# A minibinder around a tryptophan of LolB

Picture a tryptophan on a short stretch of helix, with a histidine a turn away and an arginine next door. This is our site on LolB, an outer-membrane lipoprotein from Paraglaciecola, and an 82-residue minibinder faces it with its third and fourth helices. Every structure and verdict here is a computed prediction, with no experiment behind it.

The target: MLASCPYIKQTFSAFILIFYLAGCATPPKPTVSLNSAAHQLSLEQQDHWLIKGKLGFKSPEKKQSANFRWQQTQDQYQLNMTSIIGTSLLNMRGDDEGVTLVADDETYQDADASHLIWRVTGWQIPVEKLRFWIKGQHQNKDQVITSEQGWVSQLQPICDNCENWLINYDNYKLVDKVWLPHKVVLNNSLNNSQLLIRINTWDLHE

The starting binder: MSELKRLFERFQEAFFRYLENPNPDSADELEKRLKEYLKEIKKNPKKSRQAKKEFFDFYWKYEHKIPPEVKERLQKIIRKYL

Computed backbone of the complex, before any changes:
Amino acid sequence: MLASCPYIKQTFSAFILIFYLAGCATPPKPTVSLNSAAHQLSLEQQDHWLIKGKLGFKSPEKKQSANFRWQQTQDQYQLNMTSIIGTSLLNMRGDDEGVTLVADDETYQDADASHLIWRVTGWQIPVEKLRFWIKGQHQNKDQVITSEQGWVSQLQPICDNCENWLINYDNYKLVDKVWLPHKVVLNNSLNNSQLLIRINTWDLHE
Amino acid sequence: MSELKRLFERFQEAFFRYLENPNPDSADELEKRLKEYLKEIKKNPKKSRQAKKEFFDFYWKYEHKIPPEVKERLQKIIRKYL
Repeated sequence: MLASCPYIKQTFSAFILIFYLAGCATPPKPTVSLNSAAHQLSLEQQDHWLIKGKLGFKSPEKKQSANFRWQQTQDQYQLNMTSIIGTSLLNMRGDDEGVTLVADDETYQDADASHLIWRVTGWQIPVEKLRFWIKGQHQNKDQVITSEQGWVSQLQPICDNCENWLINYDNYKLVDKVWLPHKVVLNNSLNNSQLLIRINTWDLHE
Repeated sequence: MSELKRLFERFQEAFFRYLENPNPDSADELEKRLKEYLKEIKKNPKKSRQAKKEFFDFYWKYEHKIPPEVKERLQKIIRKYL
């Protein structure tokens, strides 16, 4: 067997003897806090994006999946969801003032997108926060675990009615000049539900 | 005290009384107070934005404690009046 490191640290190039030391011999780098602060600043500047991918919702009572397209432009957004076979499930657009949702040829309006999504799908999704959480952006008071590169791998938000959320981030890729997650998993410990978001593409040029 | 605040407090009281002693009578009381409150919200949706937010913050915080059959009835009421 090629001598990859004995464990994970995981480590590393598939080459004999050299691999055993990679975890212990990490070169000098900026501190994790400096890298994390720089990364958060880069995320804060991303207020225009289009993402496409797949999402899955799971709870004790239901399990559903959909393809999605989400365009964000500052506080304005448009979300389209389709079934696996391409049938339109919902179209939602809104901003900080209000939201309109169309599903099954019915039109719904509310000030709060989370209320509308729950009304139509039964999913409890914190849409107002998800705008920031989807890219790994968090508040200073939030509890986070960061990678050595400074990217958030786990976020436990601290605010009224949000401490039951735990968000895990994976599959970071460089998109233009910013590192963005391509897998985001939101777990709600209160009702044992999960929203799994797999992002196929980030487009930051809108 | 506003009518919305009074009705919300009565709904919360019925909610906790049901959790404390679940039975058909306490479930019926809970459903009644929920309907009364949501009907008041529906009268002026724009002026009731904050009240609706407080309702969902409360409901989503505690609804997992409601048995499935009663929770389904509550959800139907919420979808009907909001």

Our tryptophan is Trp118. Residues numbered above 100 belong to the target, and the others to the binder unless I say otherwise. A script picks the swaps, and each variant is built on the running best and compared with it.

## The edges of the interface

We begin in helix 3, changing lysine 61 to isoleucine. The lysine only grazes Leu190. This swap is predicted to be damaging. Isoleucine brushes Asn161 and Leu190, so the contacts explain little, though a greasy, branched residue may suit this fringe poorly.

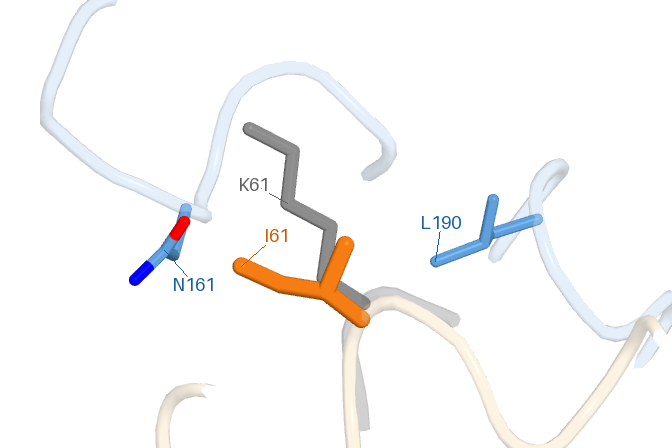
Lysine 61 to isoleucine near Asn161 and Leu190, with the old side chain gray, the new one orange and target residues blue. Dashes in these pictures mark polar contacts in a single prediction; the text goes by what most predictions agree on, which may be fewer bonds.

At the binder's tail we take leucine 82 to glutamate. The leucine's backbone hydrogen bonds to Arg119. The prediction is that this is damaging. Glutamate rests against Arg119, but the hydrogen bond goes and no salt bridge appears, suggesting that an opposite charge nearby is not enough.

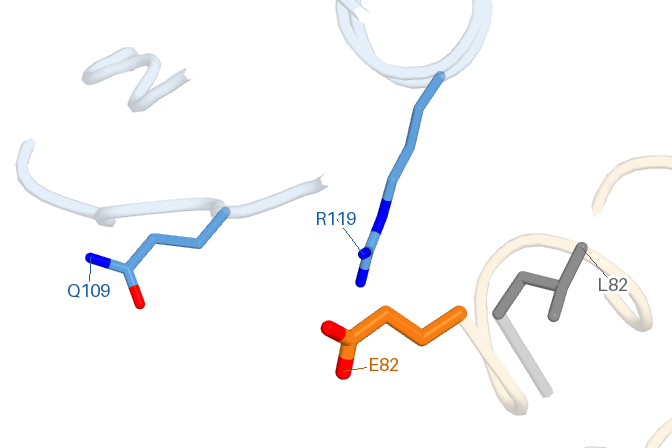
Leucine 82 to glutamate, beside Gln109 and Arg119.

## The two helices around Trp118

Now two swaps in helix 3: phenylalanine 56 to glutamate and tyrosine 59 to leucine. Phe56 lies against His115 and Trp118, while Tyr59 skims Trp118. The pair is predicted to be severely damaging, and the binder has no reliable placement. Removing two rings from around the tryptophan is a plausible cause, though we cannot divide the blame.

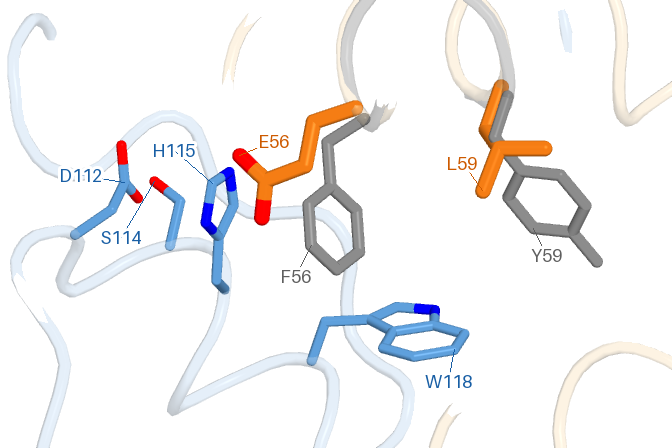
Phenylalanine 56 to glutamate and tyrosine 59 to leucine, laid onto the earlier pose by Asp112, Ser114, His115 and Trp118.

Next, phenylalanine 56 to glutamine comes with arginine 79 to tyrosine. Phe56 covers His115 and Trp118; Arg79, in helix 4, leans on Trp118 and hydrogen bonds to the backbone of Arg119. The result is predicted to be very damaging. No trustworthy complex emerges, perhaps because an amide cannot replace the ring at 56, perhaps also through the change at 79.

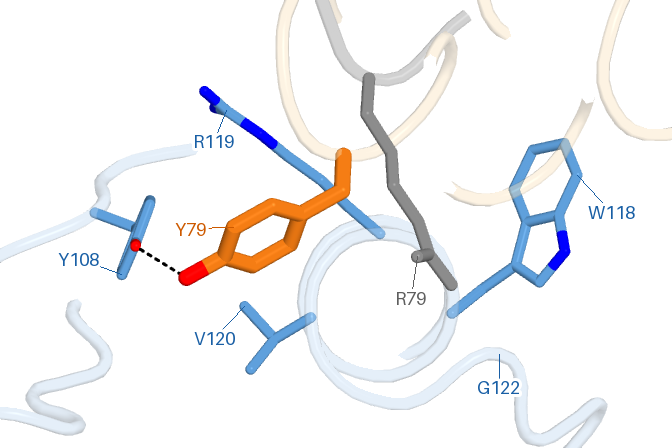
Arginine 79 to tyrosine, among Tyr108, Trp118, Arg119, Val120 and Gly122.

What about tyrosine 59 to phenylalanine, with leucine 82 to tyrosine? The old residues offer a light touch on Trp118 and a backbone hydrogen bond to Arg119. These swaps are predicted to be tolerated, leaving the running best unchanged. Phe59 settles against Trp118, Tyr82 keeps its bond and rests on Arg119, and Glu63 gains a hydrogen bond to Trp118. Against that, Arg49 leaves Ala111 and Lys52 nears the like charge of Arg119. The gains and costs may cancel.

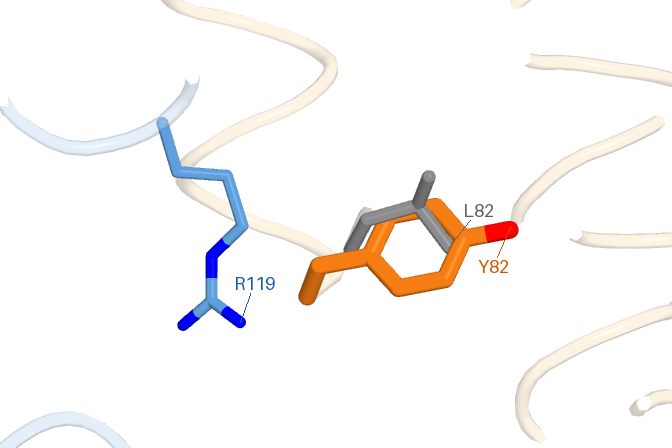
Leucine 82 to tyrosine, next to Arg119.

We turn to lysine 52 to arginine and arginine 79 to glutamate. Lys52, in helix 3, forms a salt bridge with Asp110, and Arg79 holds Trp118 and the Arg119 backbone. The combination is predicted to be damaging. Arg52 preserves the bridge, whereas Glu79 only grazes Arg119, so the contacts lost at 79 are the likelier cause.

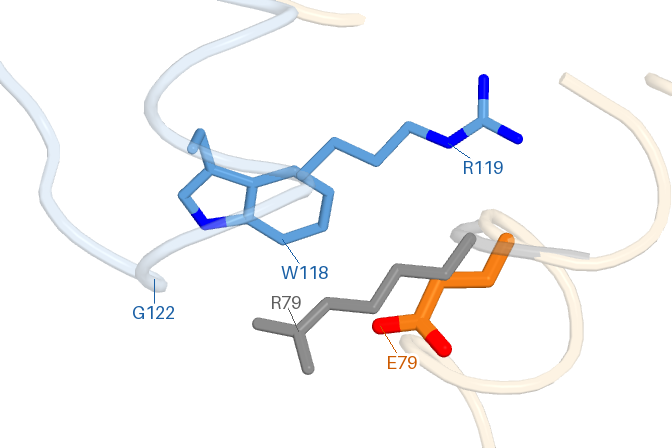
Arginine 79 to glutamate, near Trp118, Arg119 and Gly122.

Take phenylalanine 56 to alanine with arginine 79 to glutamine. Both original residues touch Trp118, with Phe56 also on His115 and Arg79 bonded to Arg119. This variant is predicted to be deeply damaging, and its position on the target is uncertain. Alanine would presumably leave a hollow where the ring sits, although the second swap may contribute.

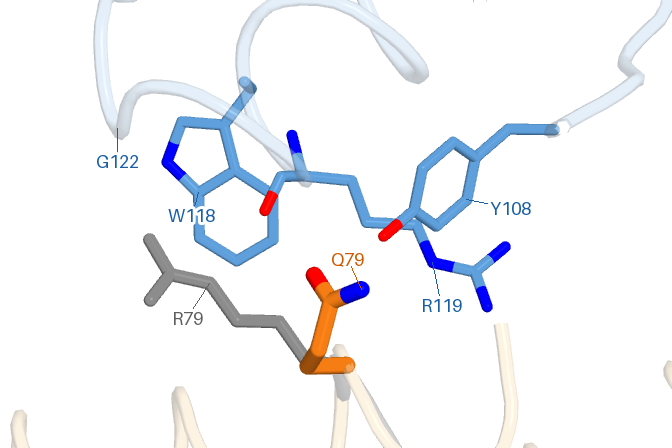
Arginine 79 to glutamine, laid onto the earlier pose by Tyr108, Trp118, Arg119 and Gly122.

Now lysine 53 to asparagine, and isoleucine 78 to valine. Lys53 brushes His115 from helix 3, and Ile78 meets Trp118 from helix 4. The pair is predicted to be strongly advantageous and becomes the running best. Asn53 still only brushes His115, but Val78 touches both Trp118 and Arg119. Phe56 reaches Arg119 too, Asp57 hydrogen bonds to Asn161, and Glu63 to Trp118, while Arg49 slips off Ala111. Smaller side chains may let the helices seat more snugly, though neither swap is tested alone.

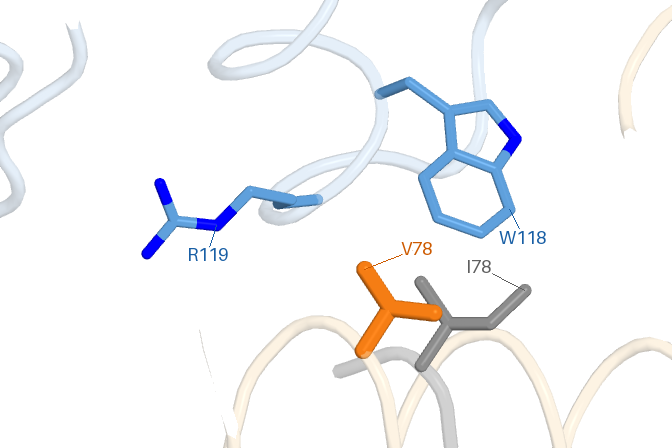
Isoleucine 78 to valine, against Trp118 and Arg119.

On this new footing we try glutamate 63 to glutamine and arginine 79 to methionine. Glu63, in helix 3, hydrogen bonds to Trp118 and Gln124. Arg79 now lies along Tyr108, Arg119 and Val120, bonding to the backbone of the latter two. The change is predicted to be severely damaging, with no dependable binding mode. Glutamine is a weaker hydrogen bond acceptor than glutamate and methionine lacks arginine's donors, so either could matter.

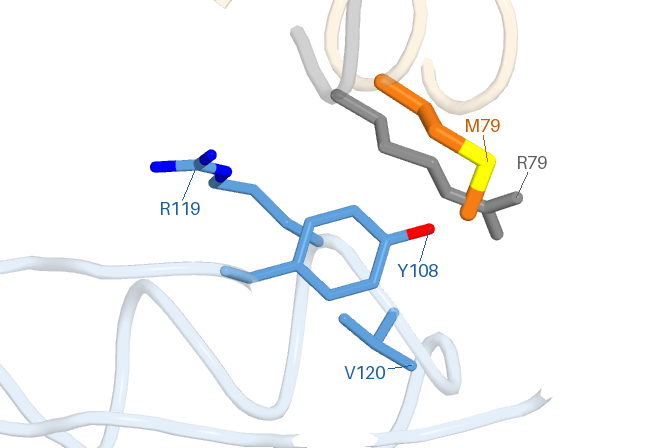
Arginine 79 to methionine, by Tyr108, Arg119 and Val120.

## The backbone beyond Trp118, and the His115 flank

Here is a single swap in helix 4, glutamine 75 to arginine. The glutamine touches Trp118 and Gly122 and hydrogen bonds to the backbone of Trp118 and Arg119. It is predicted to be advantageous, and we carry it forward. Arg75 stretches across Trp118, Arg119, Thr121 and Gly122, bonding to the backbone of Arg119 and Val120, although Leu82 loses touch with Arg119. Carbonyls near a helix end often lack partners, and a long, positive donor probably suits them.

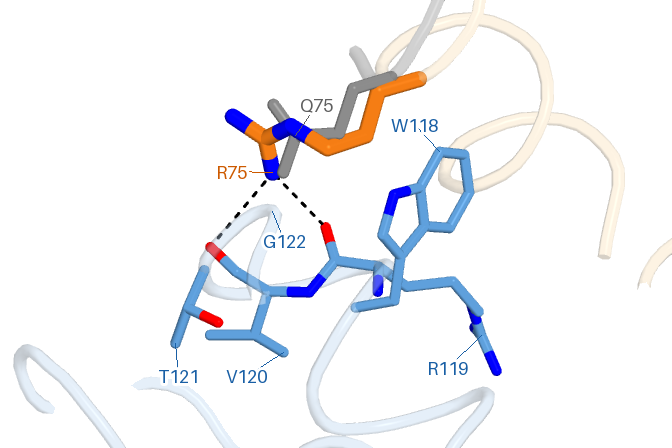
Glutamine 75 to arginine, along the stretch from Trp118 to Gly122.

Consider lysine 52 to tyrosine with valine 78 to tryptophan. Lys52 pairs with Asp110 and hydrogen bonds to His115, while Val78 nestles against Trp118 and Arg119. Together they are predicted to be highly damaging. Tyr52 rests on His115 without either polar link, Trp78 keeps the valine's neighbors, and Trp60 comes away from His115. The added bulk may be prying the surfaces apart.

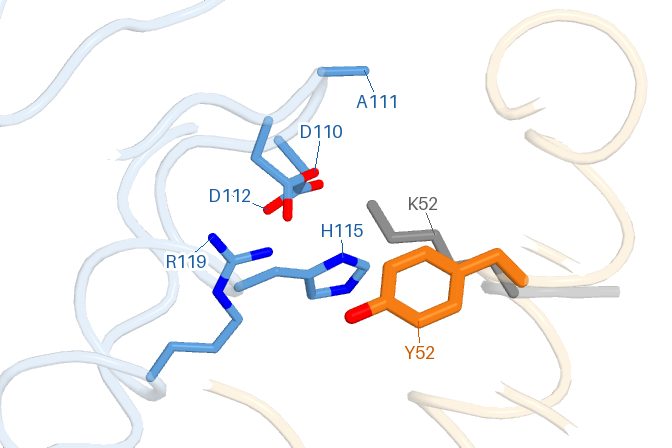
Lysine 52 to tyrosine, near Asp110, Ala111, Asp112, His115 and Arg119.

In helix 3 we change tryptophan 60 to phenylalanine. The tryptophan spans Ser114, His115, Trp118 and Gln124. This is predicted to be tolerated, and the running best stays. Phe60 retains Trp118 and Gln124, and Arg49 regains Ala111, while Lys52 loses its bond to His115 and approaches Arg119. A smaller ring apparently covers what matters most.

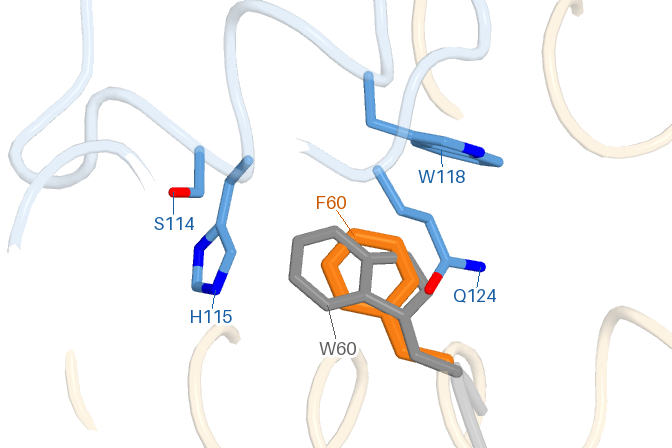
Tryptophan 60 to phenylalanine, facing Ser114, His115, Trp118 and Gln124.

Earlier in that helix, we pair arginine 49 to lysine with asparagine 53 to phenylalanine. The old residues merely skim Ala111 and His115, respectively. Both together are predicted to be tolerated, and neither is kept. Lys49 finds no lasting partner, and Phe53 lies against Asp112 and His115. Extra contact on this rim seems to buy little.

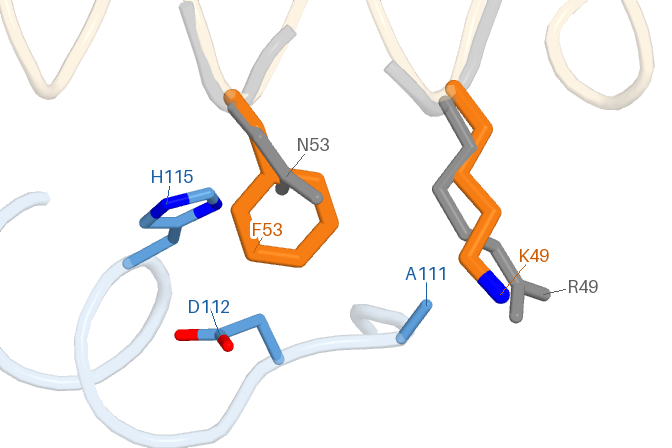
Asparagine 53 to phenylalanine and arginine 49 to lysine, near Ala111, Asp112 and His115.

Then come aspartate 57 to arginine and arginine 75 to alanine. Asp57 hydrogen bonds to Asn161, and Arg75 to the backbone of Arg119 and Val120. The variant is predicted to be very damaging, and the model cannot place it with confidence. The likely reason is that polar anchors on both helices go at once.

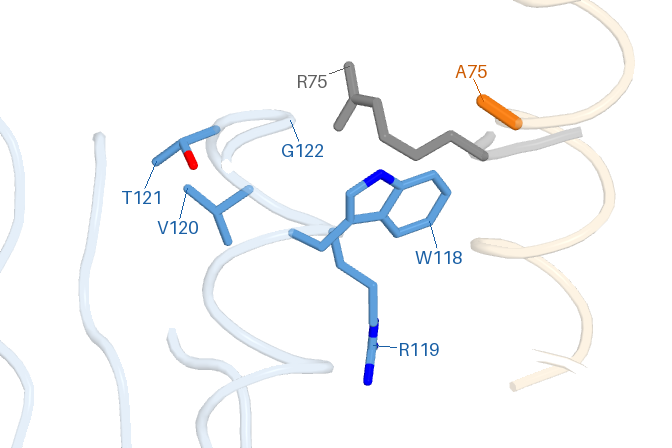
Arginine 75 to alanine, opposite the stretch from Trp118 to Gly122.

Within helix 4, we try arginine 75 to tryptophan and arginine 79 to valine. Arg75 follows the stretch from Trp118 to Gly122, and Arg79 rests on Tyr108 and Arg119. The prediction calls this severely damaging. Trp75 contacts only Trp118, bonding to its backbone, and Val79 only Arg119. Lys52, Asp57 and Glu63 lose their hydrogen bonds to His115, Asn161 and Trp118, which suggests the whole binder shifts.

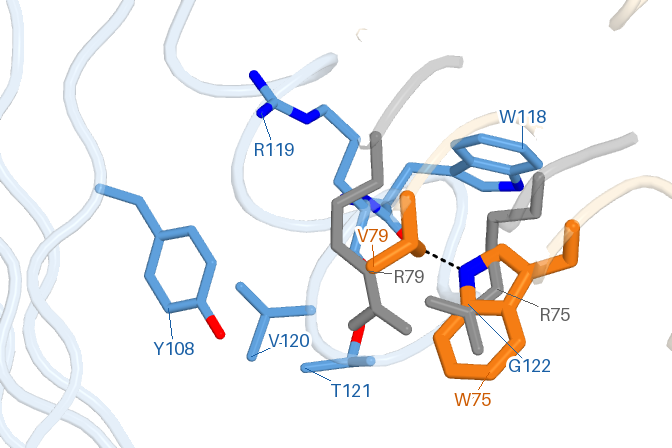
Arginine 75 to tryptophan and arginine 79 to valine, with Tyr108 and the stretch from Trp118 to Gly122.

Now phenylalanine 56 to histidine joins arginine 75 to tyrosine. Phe56 sits on His115 and Trp118, and Arg75 grips the backbone just beyond. This pair is predicted to be strongly damaging. Tyr75 makes its own backbone bonds to Trp118, Arg119 and Gly122, and Arg49, Arg79 and Leu82 gain contacts. Yet His56 and Glu63 both let go of Trp118, and Lys52 loses its bond to His115. Gains elsewhere seem unable to repay a looser hold on the tryptophan.

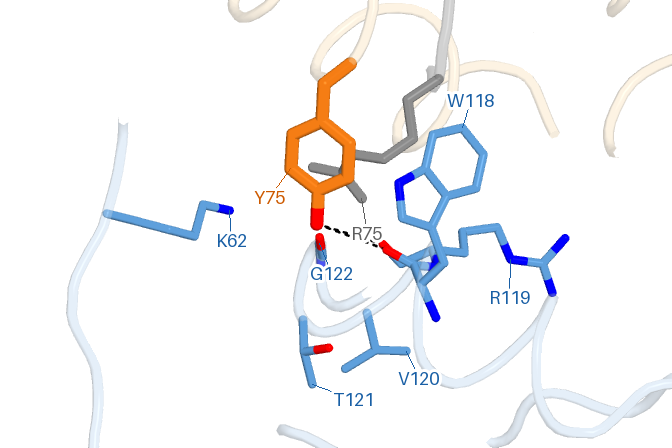
Arginine 75 to tyrosine, with the target's Lys62 and the stretch from Trp118 to Gly122.

On its own, we change lysine 52 to asparagine. The lysine provides the salt bridge to Asp110 and a hydrogen bond to His115. The swap is predicted to be tolerated, so the running best stands. Asn52 does no more than graze His115, so the bridge appears dispensable. That shifts suspicion for the earlier tyrosine and tryptophan pair further toward bulk.

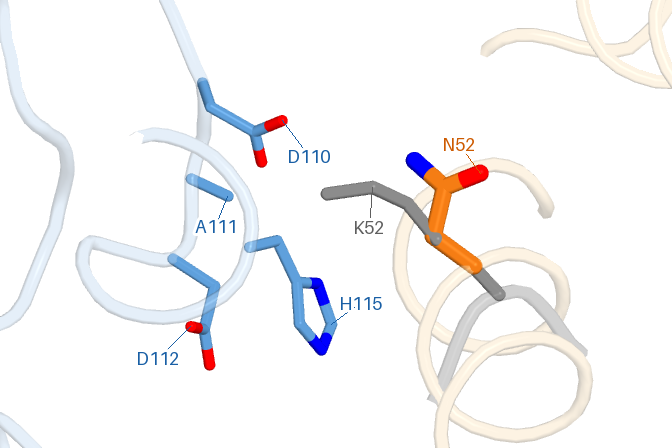
Lysine 52 to asparagine, beside Asp110, Ala111, Asp112 and His115.

We combine tyrosine 59 to phenylalanine with arginine 79 to leucine. Tyr59 now lies against Trp118, and Arg79 against Tyr108 and Arg119. The variant is predicted to be advantageous and becomes the running best. Phe59 stays on Trp118, while Leu79 nestles among Tyr108, Arg119 and Val120, its backbone hydrogen bonding to Arg119. Leu82 returns to Arg119, and Glu63 packs less against Trp118 but keeps its bond. Leucine may fit this largely nonpolar nook well, though the credit belongs to the pair.

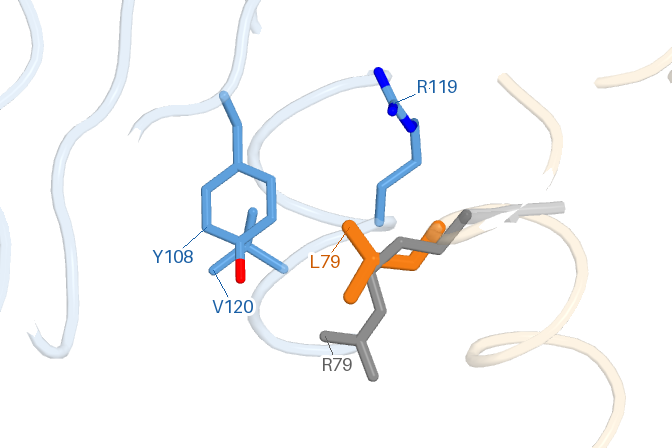
Arginine 79 to leucine, among Tyr108, Arg119 and Val120.

## The whole interface

That variant is the overall best, carrying Asn53, Phe59, Arg75, Val78 and Leu79. It is predicted to be strongly advantageous over the start, with a confidently modelled interface.

Its sequence: MSELKRLFERFQEAFFRYLENPNPDSADELEKRLKEYLKEIKKNPKKSRQAKNEFFDFFWKYEHKIPPEVKERLRKIVLKYL

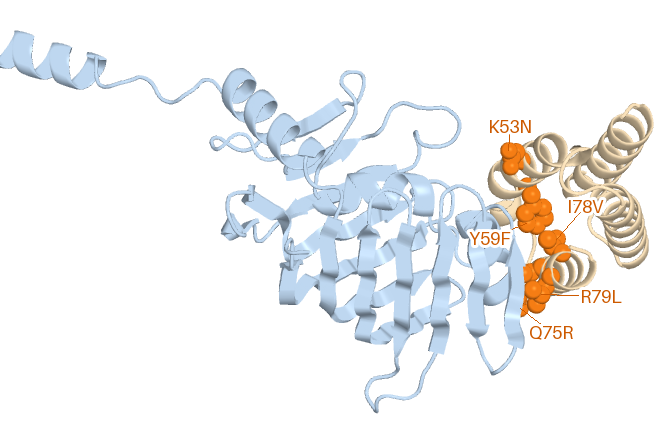
The final complex, with the target pale blue, the binder pale orange and side chains that differ from the start as orange spheres.

So what does LolB want? The predictions favor surrounding Trp118 with aromatic rings at 56, 59 and 60, where either tryptophan or phenylalanine serves at 60. Every variant without Phe56 fares far worse, although each carries a second swap. They favor arginine at 75 for the backbone of Arg119 and Val120, the one gain traced to a single swap, and, less certainly, valine at 78 and leucine at 79.

Around this core, the favored design keeps Glu63 for Trp118 and Gln124, Asp57 for Asn161, and an untested salt bridge from Lys71 to the target's Glu61. Positions 49, 52 and 53 look more forgiving. The predictions argue against isoleucine at 61 and glutamate at 82 and, on the evidence of paired swaps, against glutamate at 79, large rings at 75 or 78, and anything small or polar at 56.